# Minibinder design against archaeal ribosomal protein eL18

The target was the archaeal large ribosomal subunit protein eL18.

Target sequence: MGVNEKDKREKLALEMKKAAVENDSRFWGDIAKRIRKSKDNLAEVNIGKISRFAATDDTVVVPGVVLGSGRIEEPVKVAALYFSKSARSKIEEAGGKAMTLEELMKENSKGTKVKIIG

Starting binder sequence: MSEEERDALVAALRQQIFDLADENGFHLPRAFFGTLVGGSPAAKRRLLRRVRRRIRRMRRRRAR

Predicted starting complex, target first:
Amino acid sequence: MGVNEKDKREKLALEMKKAAVENDSRFWGDIAKRIRKSKDNLAEVNIGKISRFAATDDTVVVPGVVLGSGRIEEPVKVAALYFSKSARSKIEEAGGKAMTLEELMKENSKGTKVKIIG
Amino acid sequence: MSEEERDALVAALRQQIFDLADENGFHLPRAFFGTLVGGSPAAKRRLLRRVRRRIRRMRRRRAR
């Protein structure tokens, strides 16, 4: 029997793919592929890397987990599968937002002006 | 155990491993990600013990 968590991630990826087709979004289609089934495709990104790649008020997608090493001092909106407590806290303290991939897709169905890190 | 209880346990164990690694500056090897994002509660408990052991070794090096 496969793990329930893997099934839920696969369901999310399928829902994202469906929404991507409906909204004609290659971006969300690519993200859906990245998070479906393959553990080797899941990103591991520290906030320090996000800080180096993102500018103030940018929106960033990490197809994987965001961890808390480093510093982030400018507001960045970050969407990912998982956040460590430290990563979420540091992002929010800088004035940014840590959010789910689903939440960002609802706000930005086309994925315009979104950076991928990972 | 109910499905909801199992889901909560899985999420809590995953979060615990991420937070523990972050708090201690421990880089999670790519090999751990299968268990982190798809493993059973039992597999995650074993991984948590493994991470704790590696962190203890790291701390002993710092203390010397």
């Amino acid at each position: 029997m496969g793990v329930n968590e893997k099934d839920k991630r696969e369901k999310l990826a399928l829902e994202m793919k469906k929404a991507a087709v409906e909204n004609d979004s290659r971006f969300w289609g690519d993200i859906a592929k990245r998070i479906r089934k393959s553990k080797d495709n899941l990103a591991e990104v520290n906030i320090g890397k996000i800080s180096r790649f993102a500018a103030t008020d940018d929106t960033v997608v990490v197809p994987g987990v965001v961890l808390g090493s480093g510093r982030i001092e400018e507001p960045v909106k970050v969407a990912a599968l998982y956040f460590s407590k430290s990563a979420r806290s540091k992002i929010e303290e800088a004035g940014g937002k840590a959010m789910t991939l689903e939440e960002l897709m609802k706000e930005n169905s086309k994925g315009t002006k979104v950076k991928i890190i990972g | 155990m109910s499905e909801e209880e199992r889901d909560a346990l899985v999420a809590a164990l995953r979060q615990q491993i991420f937070d523990l690694a972050d708090e201690n500056g421990f880089h999670l090897p790519r090999a751990f990600f299968g268990t982190l994002v798809g493993g059973s509660p039992a597999a995650k408990r074993r991984l948590l013990r493994r991470v704790r052991r590696r962190i203890r070794r790291m701390r002993r090096r710092r203390a010397r």

All structures here were modeled, so every effect on binding is a prediction rather than a measurement.

## Lysine in place of Arg6, phenylalanine in place of Arg30, arginine in place of Gly34

Binder Arg6, in helix 1, grazed target Asn4. In helix 2, Arg30 hydrogen-bonded to the backbone of target Asp40 and Leu42, and Gly34 lay just within reach of target Lys39.

Predicted affinity decreased sharply, and the mutant could not be placed reliably on the target. Phenylalanine cannot make arginine's side-chain hydrogen bonds, and Arg34 may have repelled target Lys39, but neither change was tested alone.

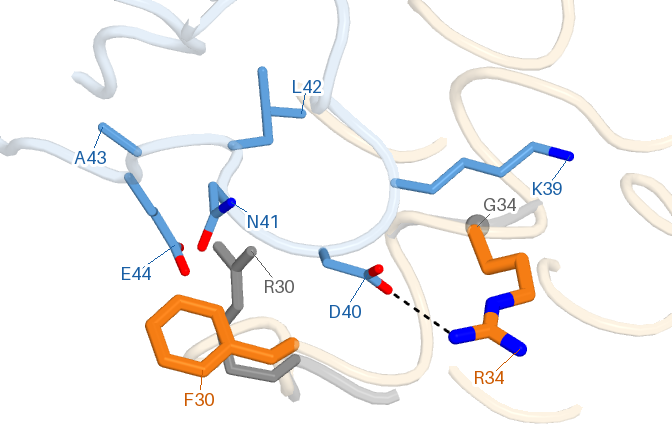
Phenylalanine in place of Arg30 and arginine in place of Gly34 near target Lys39 to Glu44, with old side chains gray, new ones orange and target residues blue. Dashes in these pictures mark polar contacts in a single prediction; a bond that most other predictions lack is treated as absent in the text.

## Leucine in place of Phe18

Phe18, in binder helix 1, rested against target Val65, Leu67 and Tyr82.

The change was predicted to boost binding. Leu18 kept those partners and added target Phe83 and Ser84, while binder Phe33 reached target Leu42 and binder Gly38 lost a backbone hydrogen bond to target Glu5. The smaller, branched side chain probably fitted this largely hydrophobic patch more closely in this background. The mutant became the parent sequence.

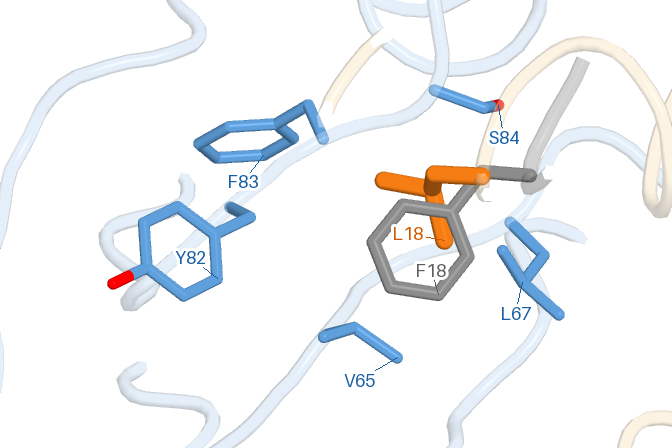
Leucine in place of Phe18, with target Val65, Leu67 and Tyr82 to Ser84.

## Methionine in place of Gln15, glutamine in place of Leu18, leucine in place of Val37

Binder Gln15 hydrogen-bonded to the target's Phe83 backbone, beside the patch held by Leu18. Binder Val37, in helix 2, contacted target Arg9, Leu42 and Tyr82, its backbone hydrogen-bonding to Arg9.

A large predicted loss followed, with no dependable model of the complex. Losing the Gln15 amide or putting a polar group on the hydrophobic patch could each have contributed, as could the extra bulk of Leu37.

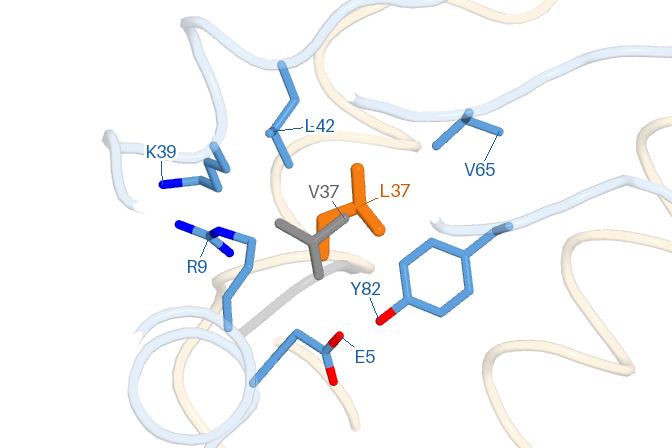
Leucine in place of Val37, with target Arg9, Lys39, Leu42 and Tyr82.

## Proline in place of Glu3

Glu3, at the start of binder helix 1, only brushed target Val3.

Predicted affinity was essentially unchanged, and the parent sequence stayed. Pro3 made no lasting target contact, though binder Arg30 now leaned on target Asp40. Proline is often tolerated in a helix's first turn, where its missing backbone NH costs little.

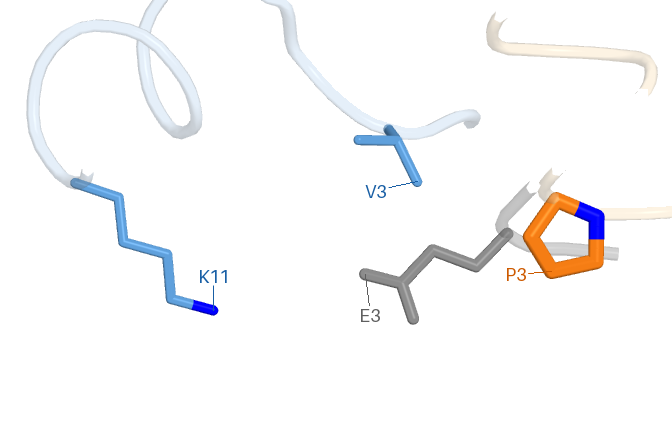
Proline in place of Glu3, with target Val3 and Lys11.

## Proline in place of Glu3, tyrosine in place of Phe26, histidine in place of Phe33

Alongside the peripheral Glu3, this mutant changed Phe26, a binder loop residue with no stable target contact, and helix 2's Phe33, which lay against target Lys39, Leu42, Glu44 and Val65.

The result was a predicted gain, and all three changes entered the parent sequence. His33 contacted target Leu42 and Glu44 and hydrogen-bonded to the latter, Pro3 met target Gly2, and Tyr26 stayed off the interface. Binder Gly38 regained its bond to target Glu5, while Arg30 lost its bond to target Leu42. Histidine may suit this partly polar surface, but its effect was not separated from the other changes.

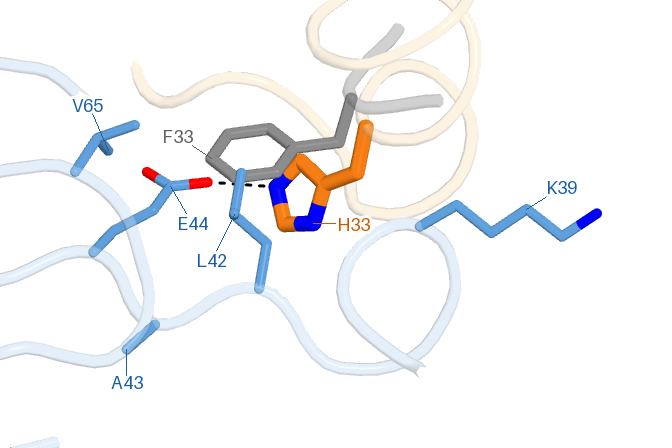
Histidine in place of Phe33, with target Lys39, Leu42, Glu44 and Val65.

## Alanine in place of Gln15, phenylalanine in place of Leu18, proline in place of Arg30

Binder Gln15 and Arg30 hydrogen-bonded to the backbone of target Phe83 and Asp40, respectively. Leu18 covered target Val65, Leu67, Phe83 and Ser84.

Predicted affinity decreased. Ala15 had no persistent partner, Pro30 merely skimmed target Lys39 and Asp40, and Phe18 sat against target Leu42, Val65 and Tyr82. Binder His33 and Gly34 gained hydrogen bonds to the backbone of target Leu42 and Lys39, but these apparently did not offset the bonds lost by positions 15 and 30.

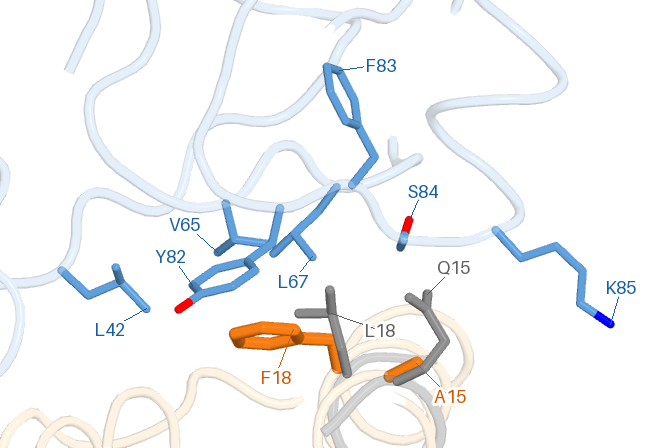
Phenylalanine in place of Leu18 and alanine in place of Gln15, with target Leu42, Val65, Leu67 and Tyr82 to Lys85.

## Serine in place of Gly39

Gly39, in the loop after binder helix 2, made glancing contact with target Glu5.

Predicted binding held level, so the change was not kept. Ser39 hydrogen-bonded to target Glu5, while binder Leu18 lost touch with target Leu67, Phe83 and Ser84. The effects may have canceled.

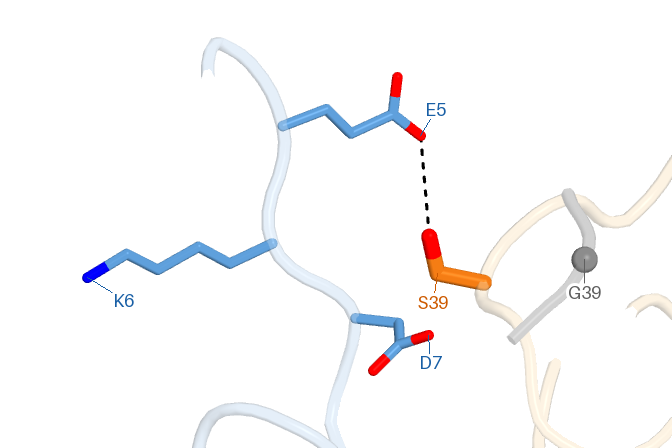
Serine in place of Gly39 near target Glu5 to Asp7, with the old binder laid onto the new pose.

## Threonine in place of Pro3, tyrosine in place of Val10, glutamate in place of Val37

In binder helix 1, Pro3 touched target Gly2 and Val10 touched target Glu5. Binder Val37 nestled among target Arg9, Lys39 and Leu42, with a backbone hydrogen bond to Arg9.

Together the changes were predicted to diminish binding greatly. Thr3 lost contact, Tyr10 still met target Glu5, and Glu37 formed a salt bridge with target Arg9 and a hydrogen bond with target Tyr82. Binder Leu18 again drew away from target Leu67, Phe83 and Ser84. These contacts do not readily explain so large a loss, though burying a charge beside target Leu42 may have been costly.

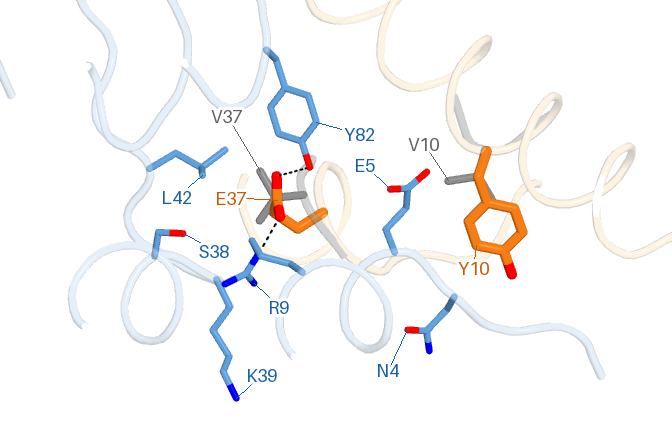
Glutamate in place of Val37 and tyrosine in place of Val10, with target Glu5, Arg9, Lys39, Leu42 and Tyr82.

## Tyrosine in place of Arg14

Arg14, in binder helix 1, formed a salt bridge with target Glu5 and lay against target Tyr82.

This single change brought a steep decrease in predicted affinity and left the binding mode uncertain. Tyrosine cannot supply the charge pairing, and its rigid ring probably fitted poorly where a long, flexible side chain had been.

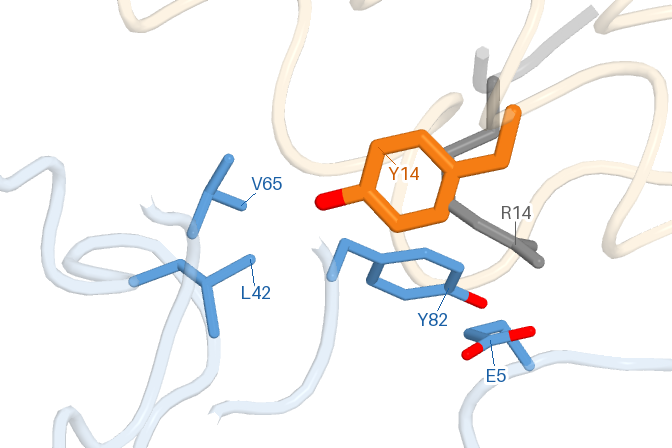
Tyrosine in place of Arg14, with target Glu5, Leu42, Val65 and Tyr82.

## Tyrosine in place of Leu18

Binder Leu18 occupied the patch formed by target Val65, Leu67, Phe83 and Ser84.

The predicted loss was large. Tyr18 contacted target Val65, Leu67 and Tyr82, and binder His33 slipped off target Leu42. The starting phenylalanine had the same partners, so the hydroxyl was a likelier problem than the ring, perhaps because it was buried without a hydrogen-bond partner.

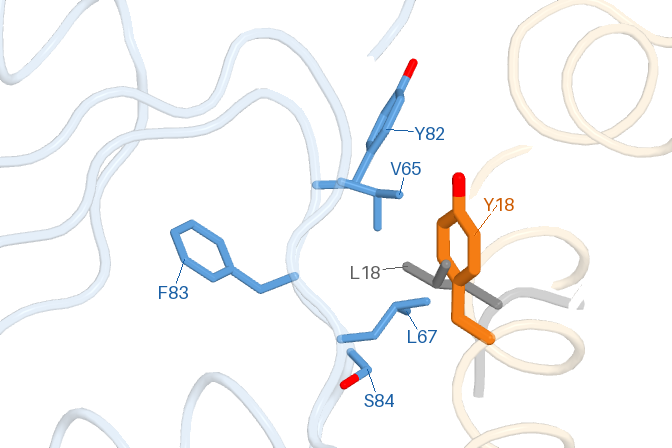
Tyrosine in place of Leu18, with target Val65, Leu67 and Tyr82 to Ser84.

## Glutamine in place of Gly34

Gly34, in binder helix 2, was in only faint contact with target Lys39.

The change was predicted to be about neutral and was not carried forward. Gln34 lay against target Lys39 and the two backbones hydrogen-bonded, but binder Arg30 lost its bond to target Asp40. One interaction seems to have been traded for another.

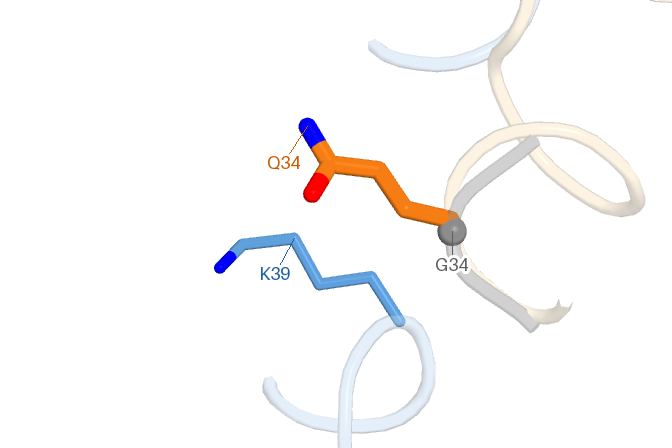
Glutamine in place of Gly34, with target Lys39.

## Proline in place of Asp22

Asp22, late in binder helix 1, contacted target Leu67 and Ser84, hydrogen-bonding to Ser84 and to the target's Gly68 backbone.

Predicted affinity fell steeply, and no trustworthy bound arrangement emerged. Proline removed the carboxylate that accepted those bonds and may also have distorted the helix.

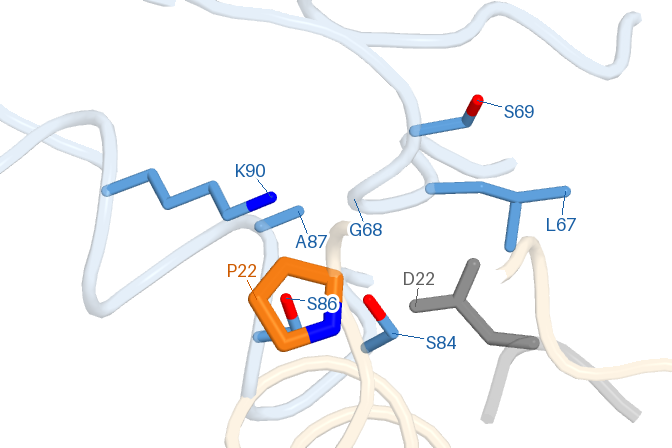
Proline in place of Asp22 near target Leu67 to Ser69 and Ser84, with the mutant laid onto the earlier design's pose.

## Glutamate in place of Asp7, glutamate in place of Asp19, histidine in place of Asp22

Along binder helix 1, Asp7 formed a salt bridge with target Lys8, Asp19 touched target Lys85 and hydrogen-bonded to its backbone, and Asp22 bridged target Gly68 and Ser84.

The mutant was predicted to bind far more weakly, and its position on the target was unresolved. The glutamates preserved charge while adding length, whereas histidine changed both charge and shape. That made His22 the leading suspect, though it was not isolated.

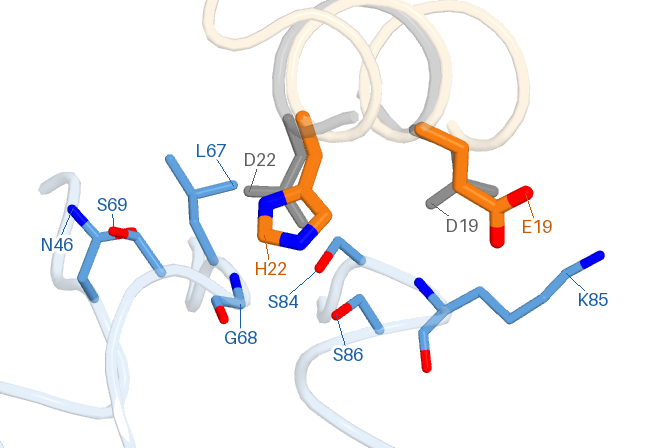
Histidine in place of Asp22 and glutamate in place of Asp19 near target Leu67, Gly68, Ser84 and Lys85, with the mutant laid onto the earlier design's pose.

## Phenylalanine in place of Leu18, asparagine in place of Gly25, leucine in place of Lys44

Binder Leu18 sat on the patch around target Val65 and Leu67, and the loop residue Gly25 had no regular target partner. Lys44, in binder helix 3, formed a salt bridge with target Glu5.

Predicted affinity increased, and this mutant became the parent sequence. Phe18 contacted target Leu42, Val65 and Tyr82, Asn25 grazed target Ser69, and Leu44 left the interface. Binder Arg30 switched its hydrogen bond from target Asp40 to Asn41, and His33 switched from target Glu44 to the Leu42 backbone. The contacts did not clearly explain the gain. Since leucine had earlier outperformed phenylalanine, the preference at position 18 may depend on the surrounding sequence.

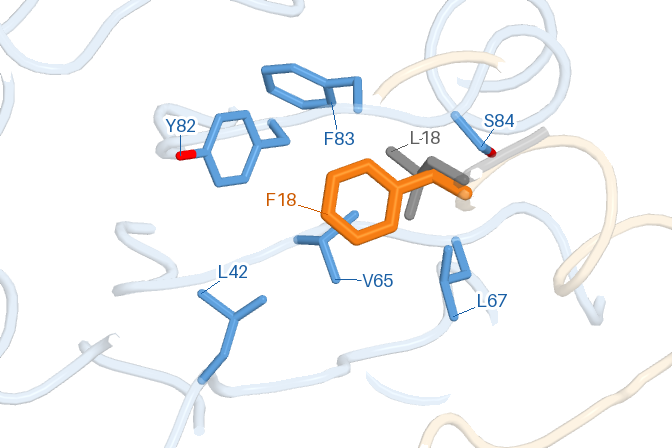
Phenylalanine in place of Leu18, with target Leu42, Val65, Leu67 and Tyr82 to Ser84.

## Leucine in place of Gln15, leucine in place of Asp22, tyrosine in place of His33

Binder Gln15, Asp22 and His33 hydrogen-bonded to the target backbone at Phe83, Gly68 and Leu42, respectively. Asp22 also bonded to target Ser84.

A major predicted loss resulted, without a credible docked structure. Neither leucine could replace the side-chain hydrogen bonds, and tyrosine may have been too long for position 33. Their separate contributions remained unknown.

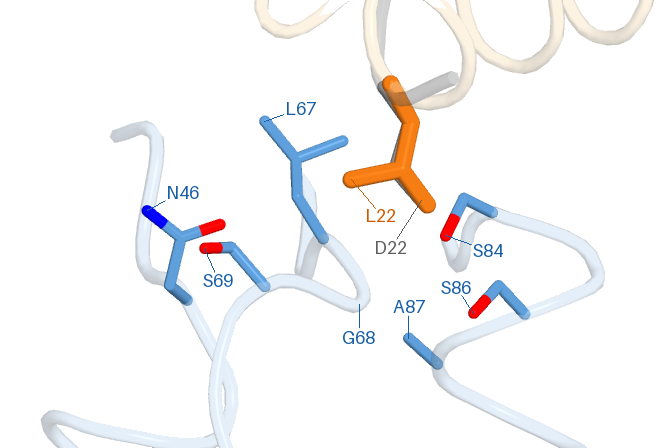
Leucine in place of Asp22 near target Leu67 to Ser69 and Ser84, with the mutant laid onto the earlier design's pose.

## Serine in place of Asp7, methionine in place of Phe18, threonine in place of Leu28

Binder Asp7 paired with target Lys8, and Phe18 rested on target Leu42, Val65 and Tyr82. The backbone of binder loop residue Leu28 hydrogen-bonded to target Glu44.

The changes were predicted to diminish binding. Ser7 made only a hydrogen bond to target Lys8, Met18 no longer reached target Leu42, and Thr28 hydrogen-bonded to target Glu44. Binder Val37 also lost target Ser38 and Tyr82. Weaker charge pairing and looser packing were both plausible causes.

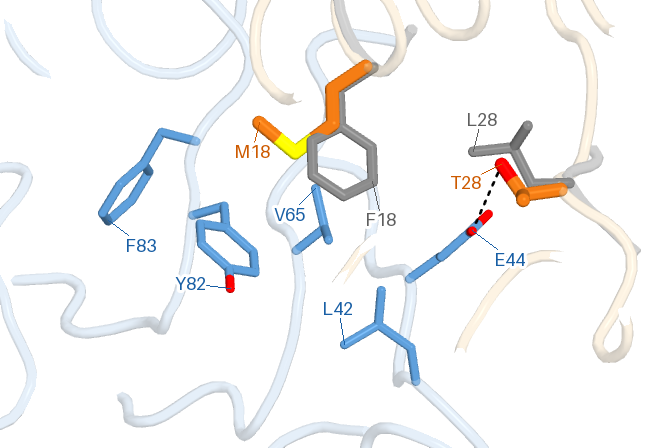
Methionine in place of Phe18 and threonine in place of Leu28, with target Leu42, Glu44, Val65 and Tyr82.

## Final design and what the target favors

The best design carried Pro3, Asn25, Tyr26, His33 and Leu44, with position 18 back at phenylalanine. Its interface was modeled with confidence, and its predicted affinity was far above that of the start.

Final binder sequence: MSPEERDALVAALRQQIFDLADENNYHLPRAFHGTLVGGSPAALRRLLRRVRRRIRRMRRRRAR

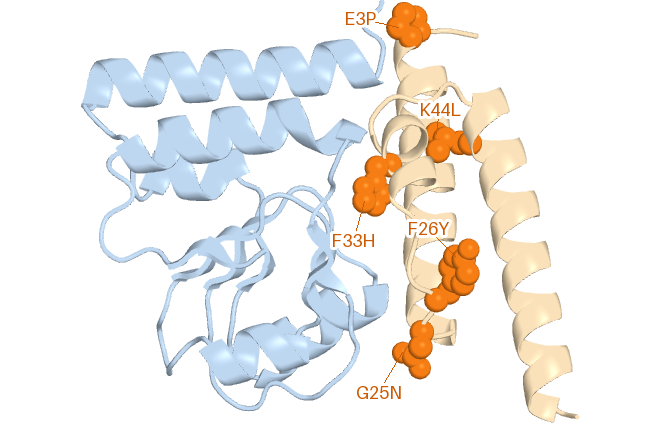
The final complex, with the target pale blue, the binder pale orange and side chains that differ from the start as orange spheres.

The predictions favor a hydrophobic center on the binder: phenylalanine or leucine at position 18, over target Val65 and Tyr82, and a compact valine at 37, beside target Leu42.

Around that center they favor the binder's polar side chains: Arg14 pairing with target Glu5, Asp7 with target Lys8, Gln15 and Asp19 bonding to the backbone of target Phe83 and Lys85, and Asp22 bridging target Gly68 and Ser84. Arg30 and His33 suit the target stretch from Asp40 to Glu44. Binder positions 3, 34 and 39 appeared more tolerant.

The clearest changes to avoid are tyrosine at 14 or 18 and proline at 22, each a large predicted loss alone. Every mutant that replaced Gln15, Arg30 or Val37 also lost predicted affinity, though always alongside other changes. An added hydrogen bond or salt bridge did not by itself ensure a predicted gain.